User: How does this 84-residue minibinder sit on its target, an RNA polymerase sigma-70 region 4 domain-containing protein from Prevotellaceae?

Target: MDALSQELQDFLIRLGKEPHCVSEKVEHYIKHIMHLIYADDEAVLQQYYGLFGNDVKPLEDIAKEHGVSPETMRKIIEANVRRMAVSPEWQMVKQLIKE

Starting binder: QPEREVADTPEYLRLQAEFLRKMRAAAKSEPAGRRRLFAEAFREFIEKLKAEGIESAVDDDLLREFEKKVERKEAEDRRRAAAA

Here is the predicted structure of the unmutated complex.
Amino acid sequence: MDALSQELQDFLIRLGKEPHCVSEKVEHYIKHIMHLIYADDEAVLQQYYGLFGNDVKPLEDIAKEHGVSPETMRKIIEANVRRMAVSPEWQMVKQLIKE
Amino acid sequence: QPEREVADTPEYLRLQAEFLRKMRAAAKSEPAGRRRLFAEAFREFIEKLKAEGIESAVDDDLLREFEKKVERKEAEDRRRAAAA
């Protein structure tokens, strides 16, 4: 996984564990970005990382629910993390979180 | 008709690629001017999304906050340089 994707993944894991690590305004931008970028996979990513009130769900369970192998589901998740990580919208929001 | 997924359209992907190219070029610039170049890339991206009618998760409010941060940092850099 490249550096941008690893950075976003680390942030998503933290967001799942500490929902209030970002302001409500920043949370709203992140939710909107995920809605547009993840599209049909939005629920998958929110369950995998335990975001916005979801419990963390094991990869194997998500894969079974979607009728794919765990390896295929892992690739789907990684591709979506990459899509958001390089997105201008996330890069912009990230700058406001970091200082 | 069903709404199309914005992030998969050729128009969006072209704008994203252009933005990333500009961000990479800006990252190679002098640190003192780098933030201003980032702000210019963000502004161009948002303006082009509007011109193409593409729905965006980010808005002028977010852009203005980033531009204010750049102005604050540039003012700090000027004060530090003047004190040297």

Reply: Binder Phe19, Phe42, Phe45, Ile46 and Leu62 form a hydrophobic face against the target stretch from Pro88 to Leu96. The binder's fourth helix also reaches target Tyr29 and His32, while its first forms salt bridges with target Arg83. All structures and binding effects here are computed estimates, with no experimental test behind them. Each candidate is compared with the parent sequence, the best design up to that point.

User: What does Tyr12Asn + Ala57Glu do?

Reply: It is a large predicted loss, with no reliable placement on the target. In the parent, binder Tyr12 hydrogen-bonds to target Glu89, and binder Ala57 rests against target His32 and Ile33. Shortening the first or crowding a charge into the second site could be responsible.

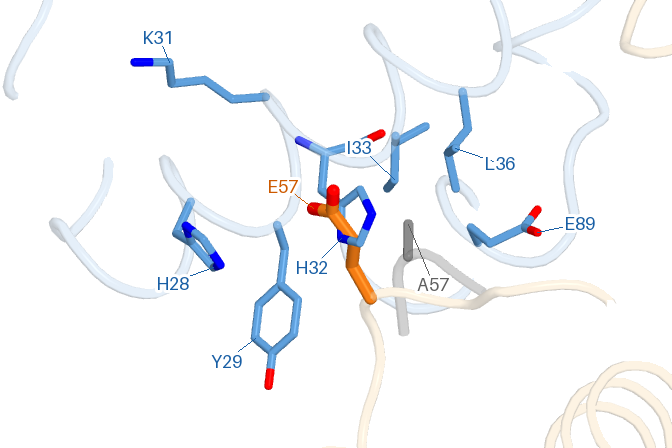
Ala57Glu is overlaid on the parent's pose near target His32 and Ile33, with the old side chain gray, the new one orange and target residues blue. In every panel, a dashed line is a polar contact in that particular model; a bond that most other predictions lack is treated as absent in the text.

User: What about Ala7Arg + Phe66Tyr?

Reply: This candidate is superior by the score and becomes the parent sequence. Binder Ala7 only grazes the target, whereas arginine reaches target Leu36 and forms a salt bridge with target Glu89, despite the like charge of target Arg83 nearby. Binder Tyr66 keeps the contact with target Gln95 and adds Leu96. Either substitution could supply the gain.

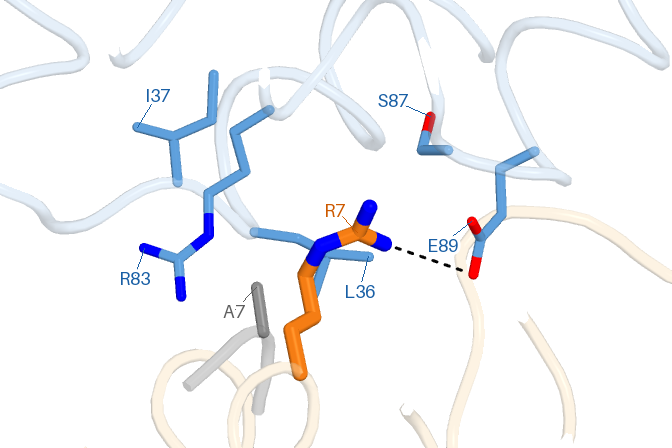
Ala7Arg is shown with target Leu36, Arg83 and Glu89.

User: And Arg7Asn + Phe42Lys?

Reply: The pair is predicted to be very harmful, leaving no dependable pose. Asparagine cannot reproduce the salt bridge to target Glu89, and lysine brings a charge where the phenyl ring lies against target Gln91, Met92 and Gln95. Burying that charge is plausibly costly.

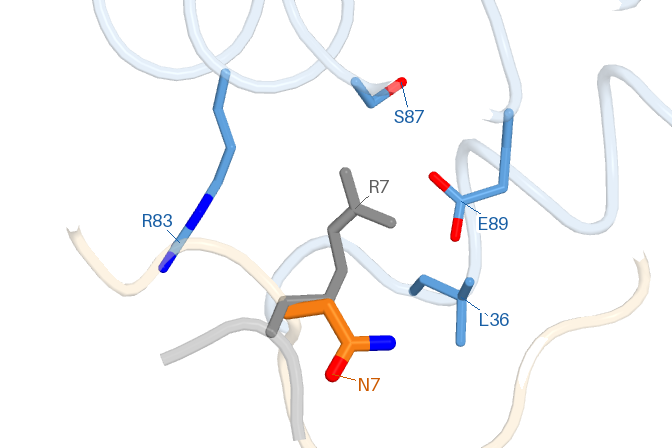
Arg7Asn is overlaid on the parent's pose near target Leu36 and Glu89.

User: How does Phe42Leu + Ala57Pro fare?

Reply: It is inferior by the score. Binder Leu42 retains only target Met92, and binder position 57 moves from target His32 and Ile33 to Pro88. Proline restricts the backbone and may shift how the fourth helix sits, though its effect is not isolated.

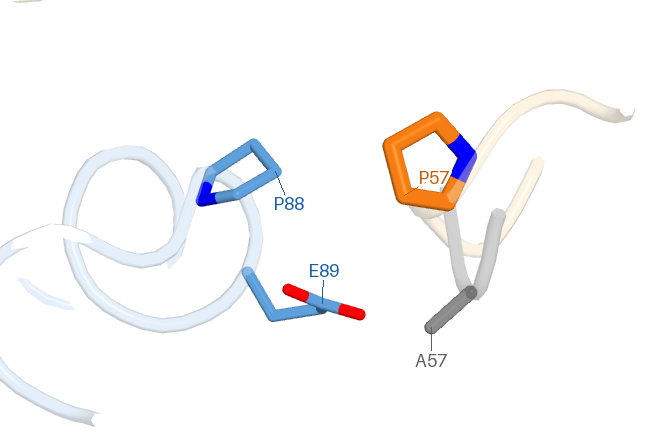
Ala57Pro appears by target Pro88 and Glu89, with the parent overlaid on the new pose.

User: What happens with Gln16Met + Phe38Met + Phe42Tyr?

Reply: The score is about level, so the parent stays. Binder Met16 still touches target Pro88, binder Met38 loses target Gln95, and binder Tyr42 trades target Gln95 for Pro88 while keeping Gln91 and Met92. These small shifts may offset each other.

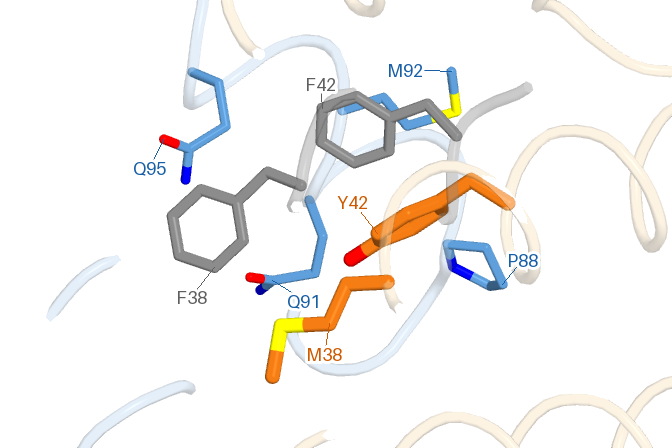
Phe42Tyr and Phe38Met are shown with target Pro88, Gln91, Met92 and Gln95.

User: And Arg4Ala + Arg64Glu?

Reply: It is predicted to be harmless, but gains nothing and is not kept. Binder Arg4 only brushes target Ala39, and alanine makes no lasting contact. Neither residue at binder position 64 engages the target, which may explain why reversing that charge is tolerated.

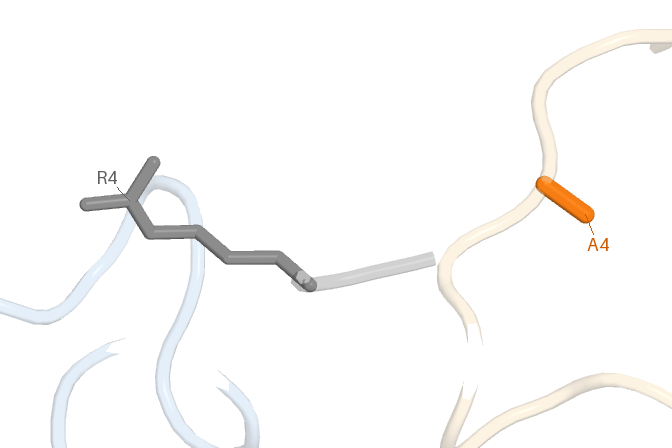
Arg4Ala is shown with the parent overlaid on the new pose and no target residue near enough to draw.

User: What about Gln16Met + Phe45Trp?

Reply: The prediction is essentially unchanged. Both binder positions still meet target Pro88, but the larger ring at 45 loses target Glu89, as does binder Tyr12. Extra bulk brings no evident benefit here.

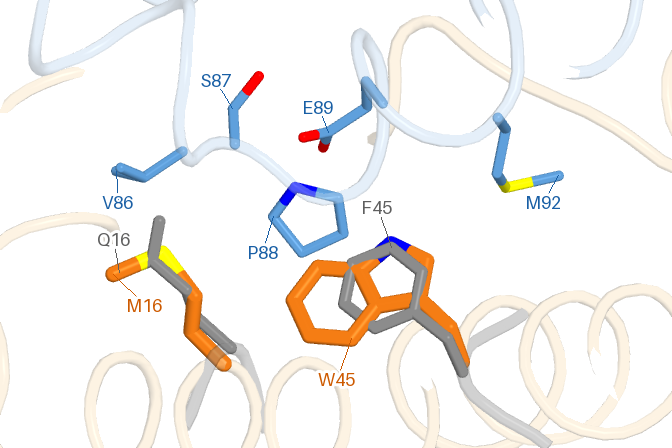
Gln16Met and Phe45Trp are shown around target Pro88 and Glu89.

User: How does Arg4Ala + Arg7Gln compare?

Reply: It roughly ties with the parent. Binder Ala4 makes no stable contact, and binder Gln7 gives up target Leu36 and the Glu89 salt bridge to touch Ile37. The bridge seems dispensable, perhaps because removing the charge also relieves repulsion from target Arg83.

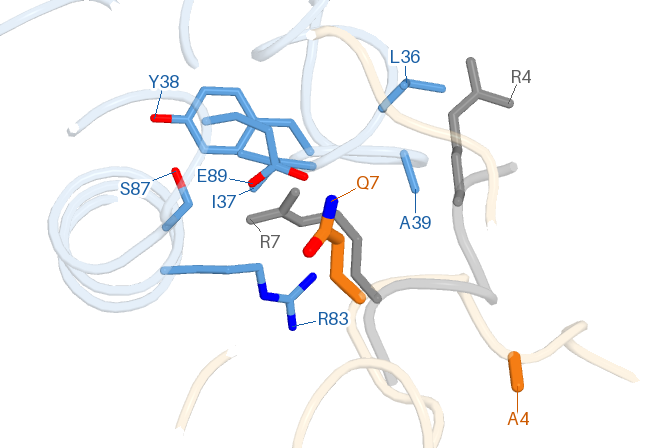
Arg7Gln and Arg4Ala are shown with target Ile37, Ala39, Arg83 and Glu89.

User: What does Ser29Glu + Asp59Leu + Glu74Asp do?

Reply: It is a large predicted gain, and all three substitutions carry forward. Binder Asp59 hydrogen-bonds to target Tyr29, but leucine instead lies against target Pro88 and Glu89. Binder Asp61 takes over the bond to Tyr29, and binder Val58 meets target His32. Binder positions 29 and 74 make no sustained contact before or after, so Leu59 is the likeliest cause, though not isolated. A nonpolar side chain should suit a proline ring and a neighboring glutamate better than an acid does.

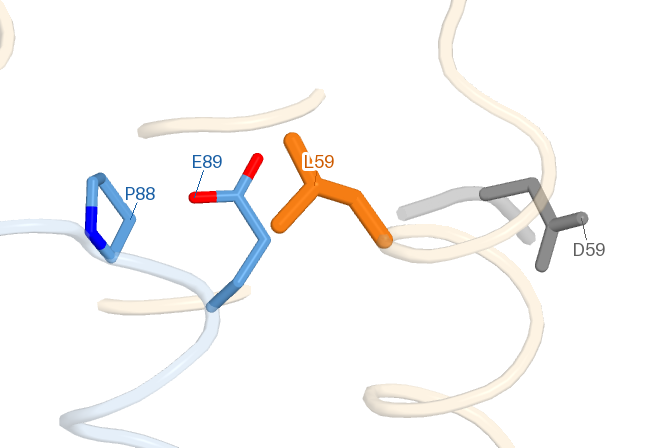
Asp59Leu appears by target Pro88 and Glu89, with the earlier binder overlaid on the new pose.

User: And Arg7Lys + Glu65Ala?

Reply: This is level with the new parent by the score. Binder Lys7 preserves the contact with target Leu36 and the bridge to Glu89. Binder Ala65 still touches target Leu96 but loses the salt bridge to target Lys25, suggesting that this charge pair contributes little.

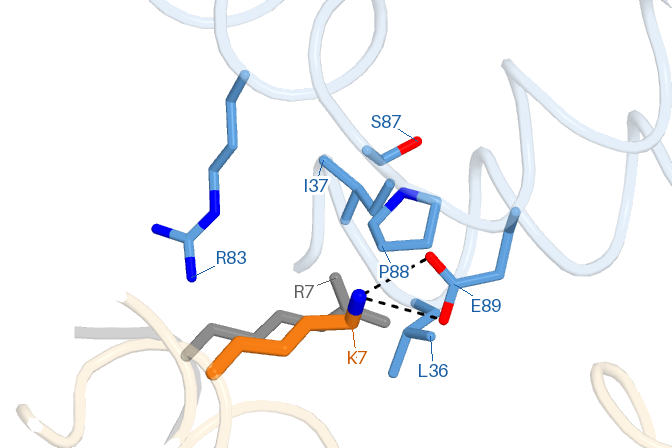
Arg7Lys is shown with target Leu36 and Glu89.

User: What about Asp8Glu + Phe38Tyr?

Reply: There is neither a predicted gain nor a loss. Binder Glu8 drops the salt bridge to target Arg83 despite keeping its charge, while binder Tyr38 lies against target Gln95 as phenylalanine does.

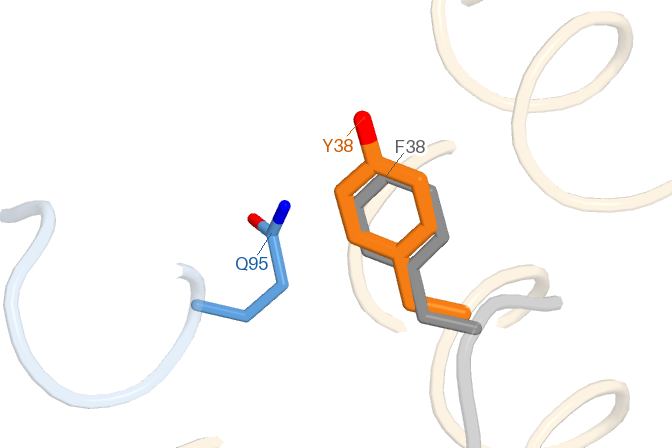
Phe38Tyr is shown beside target Gln95.

User: How does Glu3Tyr + Arg7Met fare?

Reply: It scores about the same. Binder Tyr3 keeps target Leu36 and adds a hydrogen bond to Glu89, while binder Met7 leaves those two for target Ile37 and Arg83. Binder Arg4 gains polar contacts, but binder Leu59 loses target Pro88, so the exchanges may cancel.

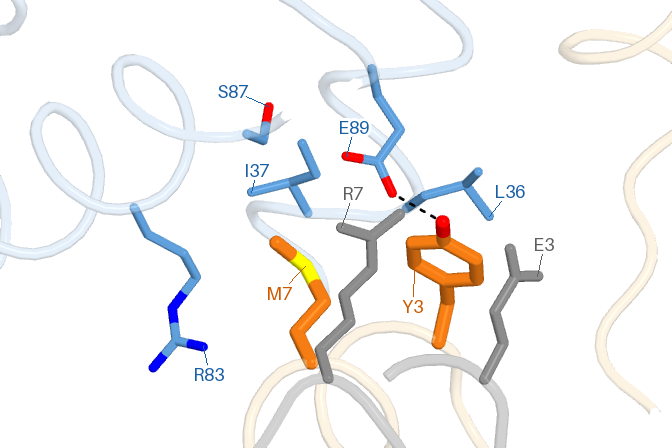
Arg7Met and Glu3Tyr are shown with target Leu36, Ile37, Arg83 and Glu89.

User: And Arg7His + Phe42Leu?

Reply: The pair is predicted to be harmless, without displacing the parent. Binder His7 keeps target Leu36 and replaces the salt bridge to Glu89 with a hydrogen bond. In this parent, binder Phe42 touches only target Met92, a contact leucine also supplies.

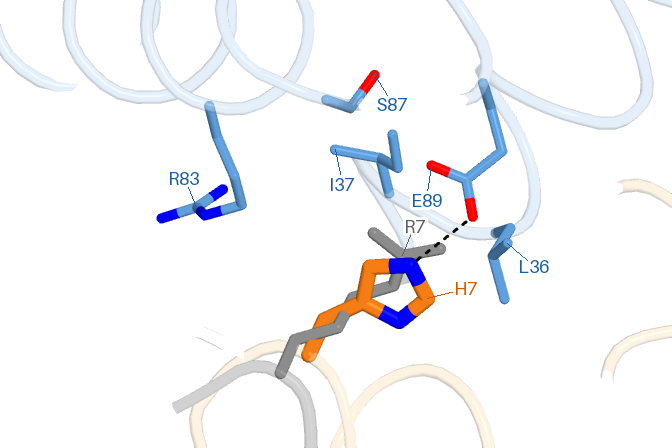
Arg7His is shown with target Leu36 and Glu89.

User: What happens with Phe45Val + Asp61Phe?

Reply: The predicted effect is neutral. Binder Val45 still reaches target Pro88. Binder Phe61 stays against target Tyr29 without the hydrogen bond, so contact between the rings may partly compensate.

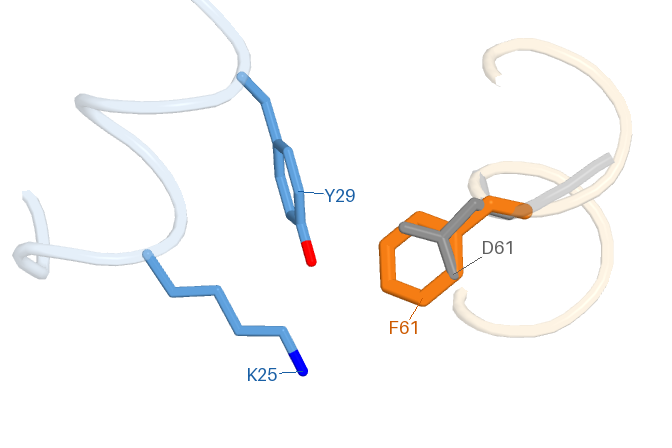
Asp61Phe is shown with target Lys25 and Tyr29.

User: What about Phe45Arg + Leu62Arg?

Reply: It is far inferior by the score, and no credible pose emerges. In the parent, binder Leu62 nestles among target Tyr29, Glu89, Met92 and Val93, and binder Phe45 covers target Pro88. Long, charged side chains probably fit poorly in these largely nonpolar sites.

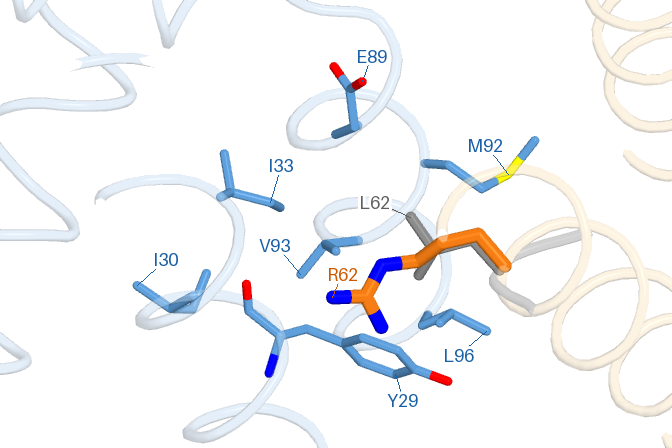
Leu62Arg is overlaid on the parent's pose among target Tyr29, Glu89, Met92 and Val93.

User: And Val58Tyr + Tyr66Arg?

Reply: That is a large predicted loss. Binder Tyr58 extends from target His32 to Tyr29, Ile33 and Glu89, while binder Arg66 abandons target Gln95 and Leu96 for a salt bridge to Glu99. Lost aromatic packing or crowding at 58 may outweigh the new contacts.

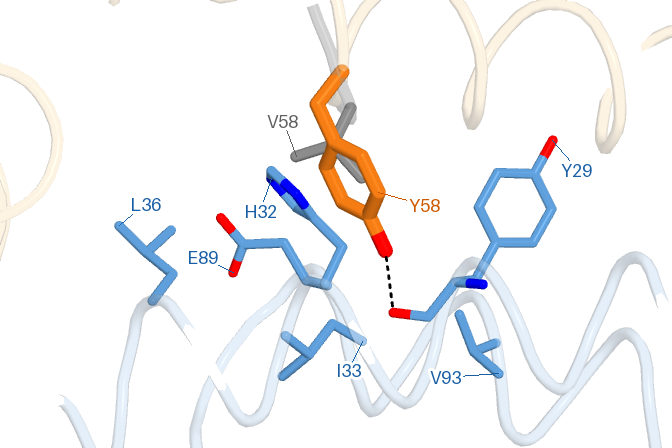
Val58Tyr is shown with target Tyr29, His32, Ile33 and Glu89.

User: How does Arg4Thr + Arg7Leu + Phe42Ser compare?

Reply: It is predicted to be harmful. Binder Thr4 loses target Ala39, and binder Leu7 keeps target Leu36 without the bridge to Glu89. Binder Ser42 still touches target Met92 but offers little nonpolar surface. Other candidates tolerate losing that bridge, so serine is a reasonable suspect.

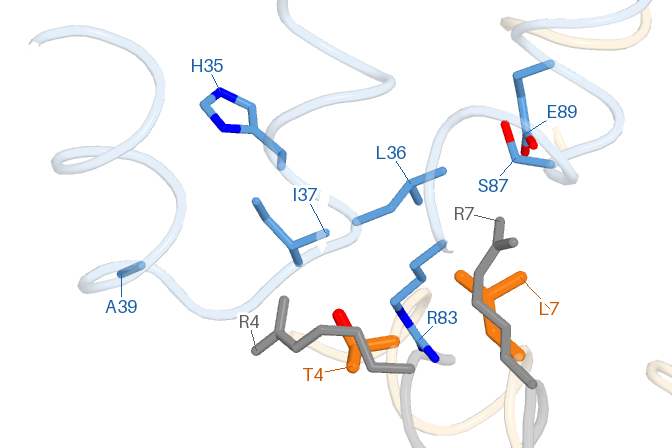
Arg4Thr and Arg7Leu are shown with target Leu36, Ala39 and Glu89.

User: What does Leu20Thr + Phe42Ile + Asp61Lys do?

Reply: It brings a large predicted loss. Binder Thr20 loses leucine's contacts with target Val86 and Gln91, and binder Lys61 only skims target Tyr29, without the hydrogen bond. Binder Ile42 retains target Met92, so the other two substitutions look more likely to be responsible.

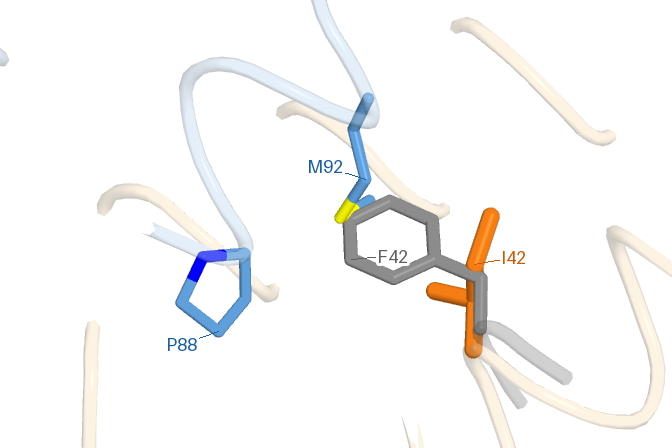
Phe42Ile is shown with target Pro88 and Met92.

User: And Gln1Ser + Phe45Val?

Reply: This is predicted to be helpful and becomes the parent sequence. Binder Ser1 grazes target Leu36 and Ala39, where glutamine has no lasting contact, and binder Val45 keeps target Pro88. Elsewhere, binder Arg4 gains hydrogen bonds to the backbone of target Ile37 and Tyr38. The substituted residues' own contacts do not explain the gain, and Phe45Val is neutral alongside Asp61Phe, so the effect may be indirect.

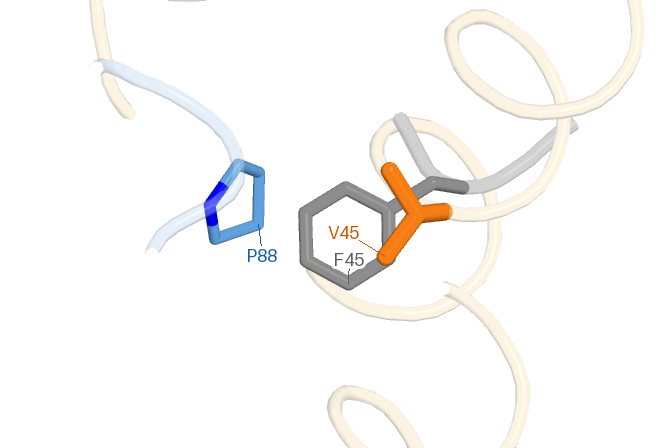
Phe45Val is shown beside target Pro88.

User: Where does that leave the design?

Reply: The best candidate overall carries Gln1Ser + Ala7Arg + Ser29Glu + Phe45Val + Asp59Leu + Phe66Tyr + Glu74Asp. It is far superior to the start by the score, and its interface is predicted with confidence.

Final binder: SPEREVRDTPEYLRLQAEFLRKMRAAAKEEPAGRRRLFAEAFREVIEKLKAEGIESAVLDDLLREYEKKVERKDAEDRRRAAAA

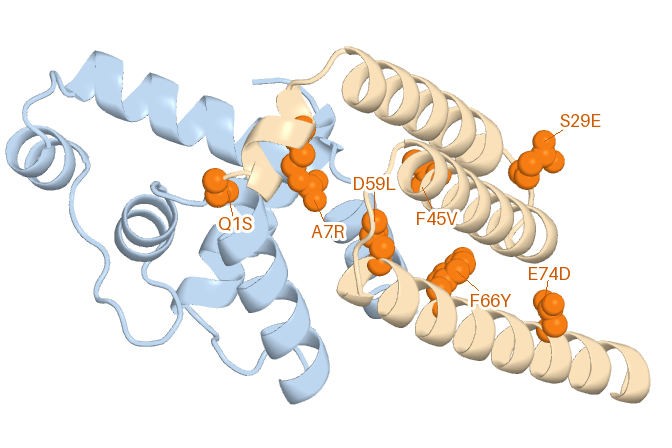
The whole complex shows the target in pale blue and the binder in pale orange, with side chains that differ from the start as orange spheres.

User: What does this target want from a binder?

Reply: The predictions favor nonpolar coverage of target Pro88, Met92 and their neighbors. On the binder, that means leucines at 59 and 62 and hydrophobic residues at 42 and 45, supported by Phe19, Leu20 and Ile46. Large rings are not always needed, since valine serves at 45 and leucine is tolerated at 42 in the Leu59 parent.

Around that center, they favor binder Tyr66 against target Gln95 and Leu96, and a residue at binder position 61 that stays on target Tyr29. The binder's first helix adds polar contacts through Arg4 and Arg7, although position 7 accepts varied side chains and several individual salt bridges appear dispensable.

They disfavor candidates that put a positive charge at binder positions 42, 45, 61, 62 or 66, small polar residues at 12, 20 or 42, glutamate or proline at 57, or tyrosine at 58. Each of these warnings comes from combined substitutions, so the blame on any single position remains an inference.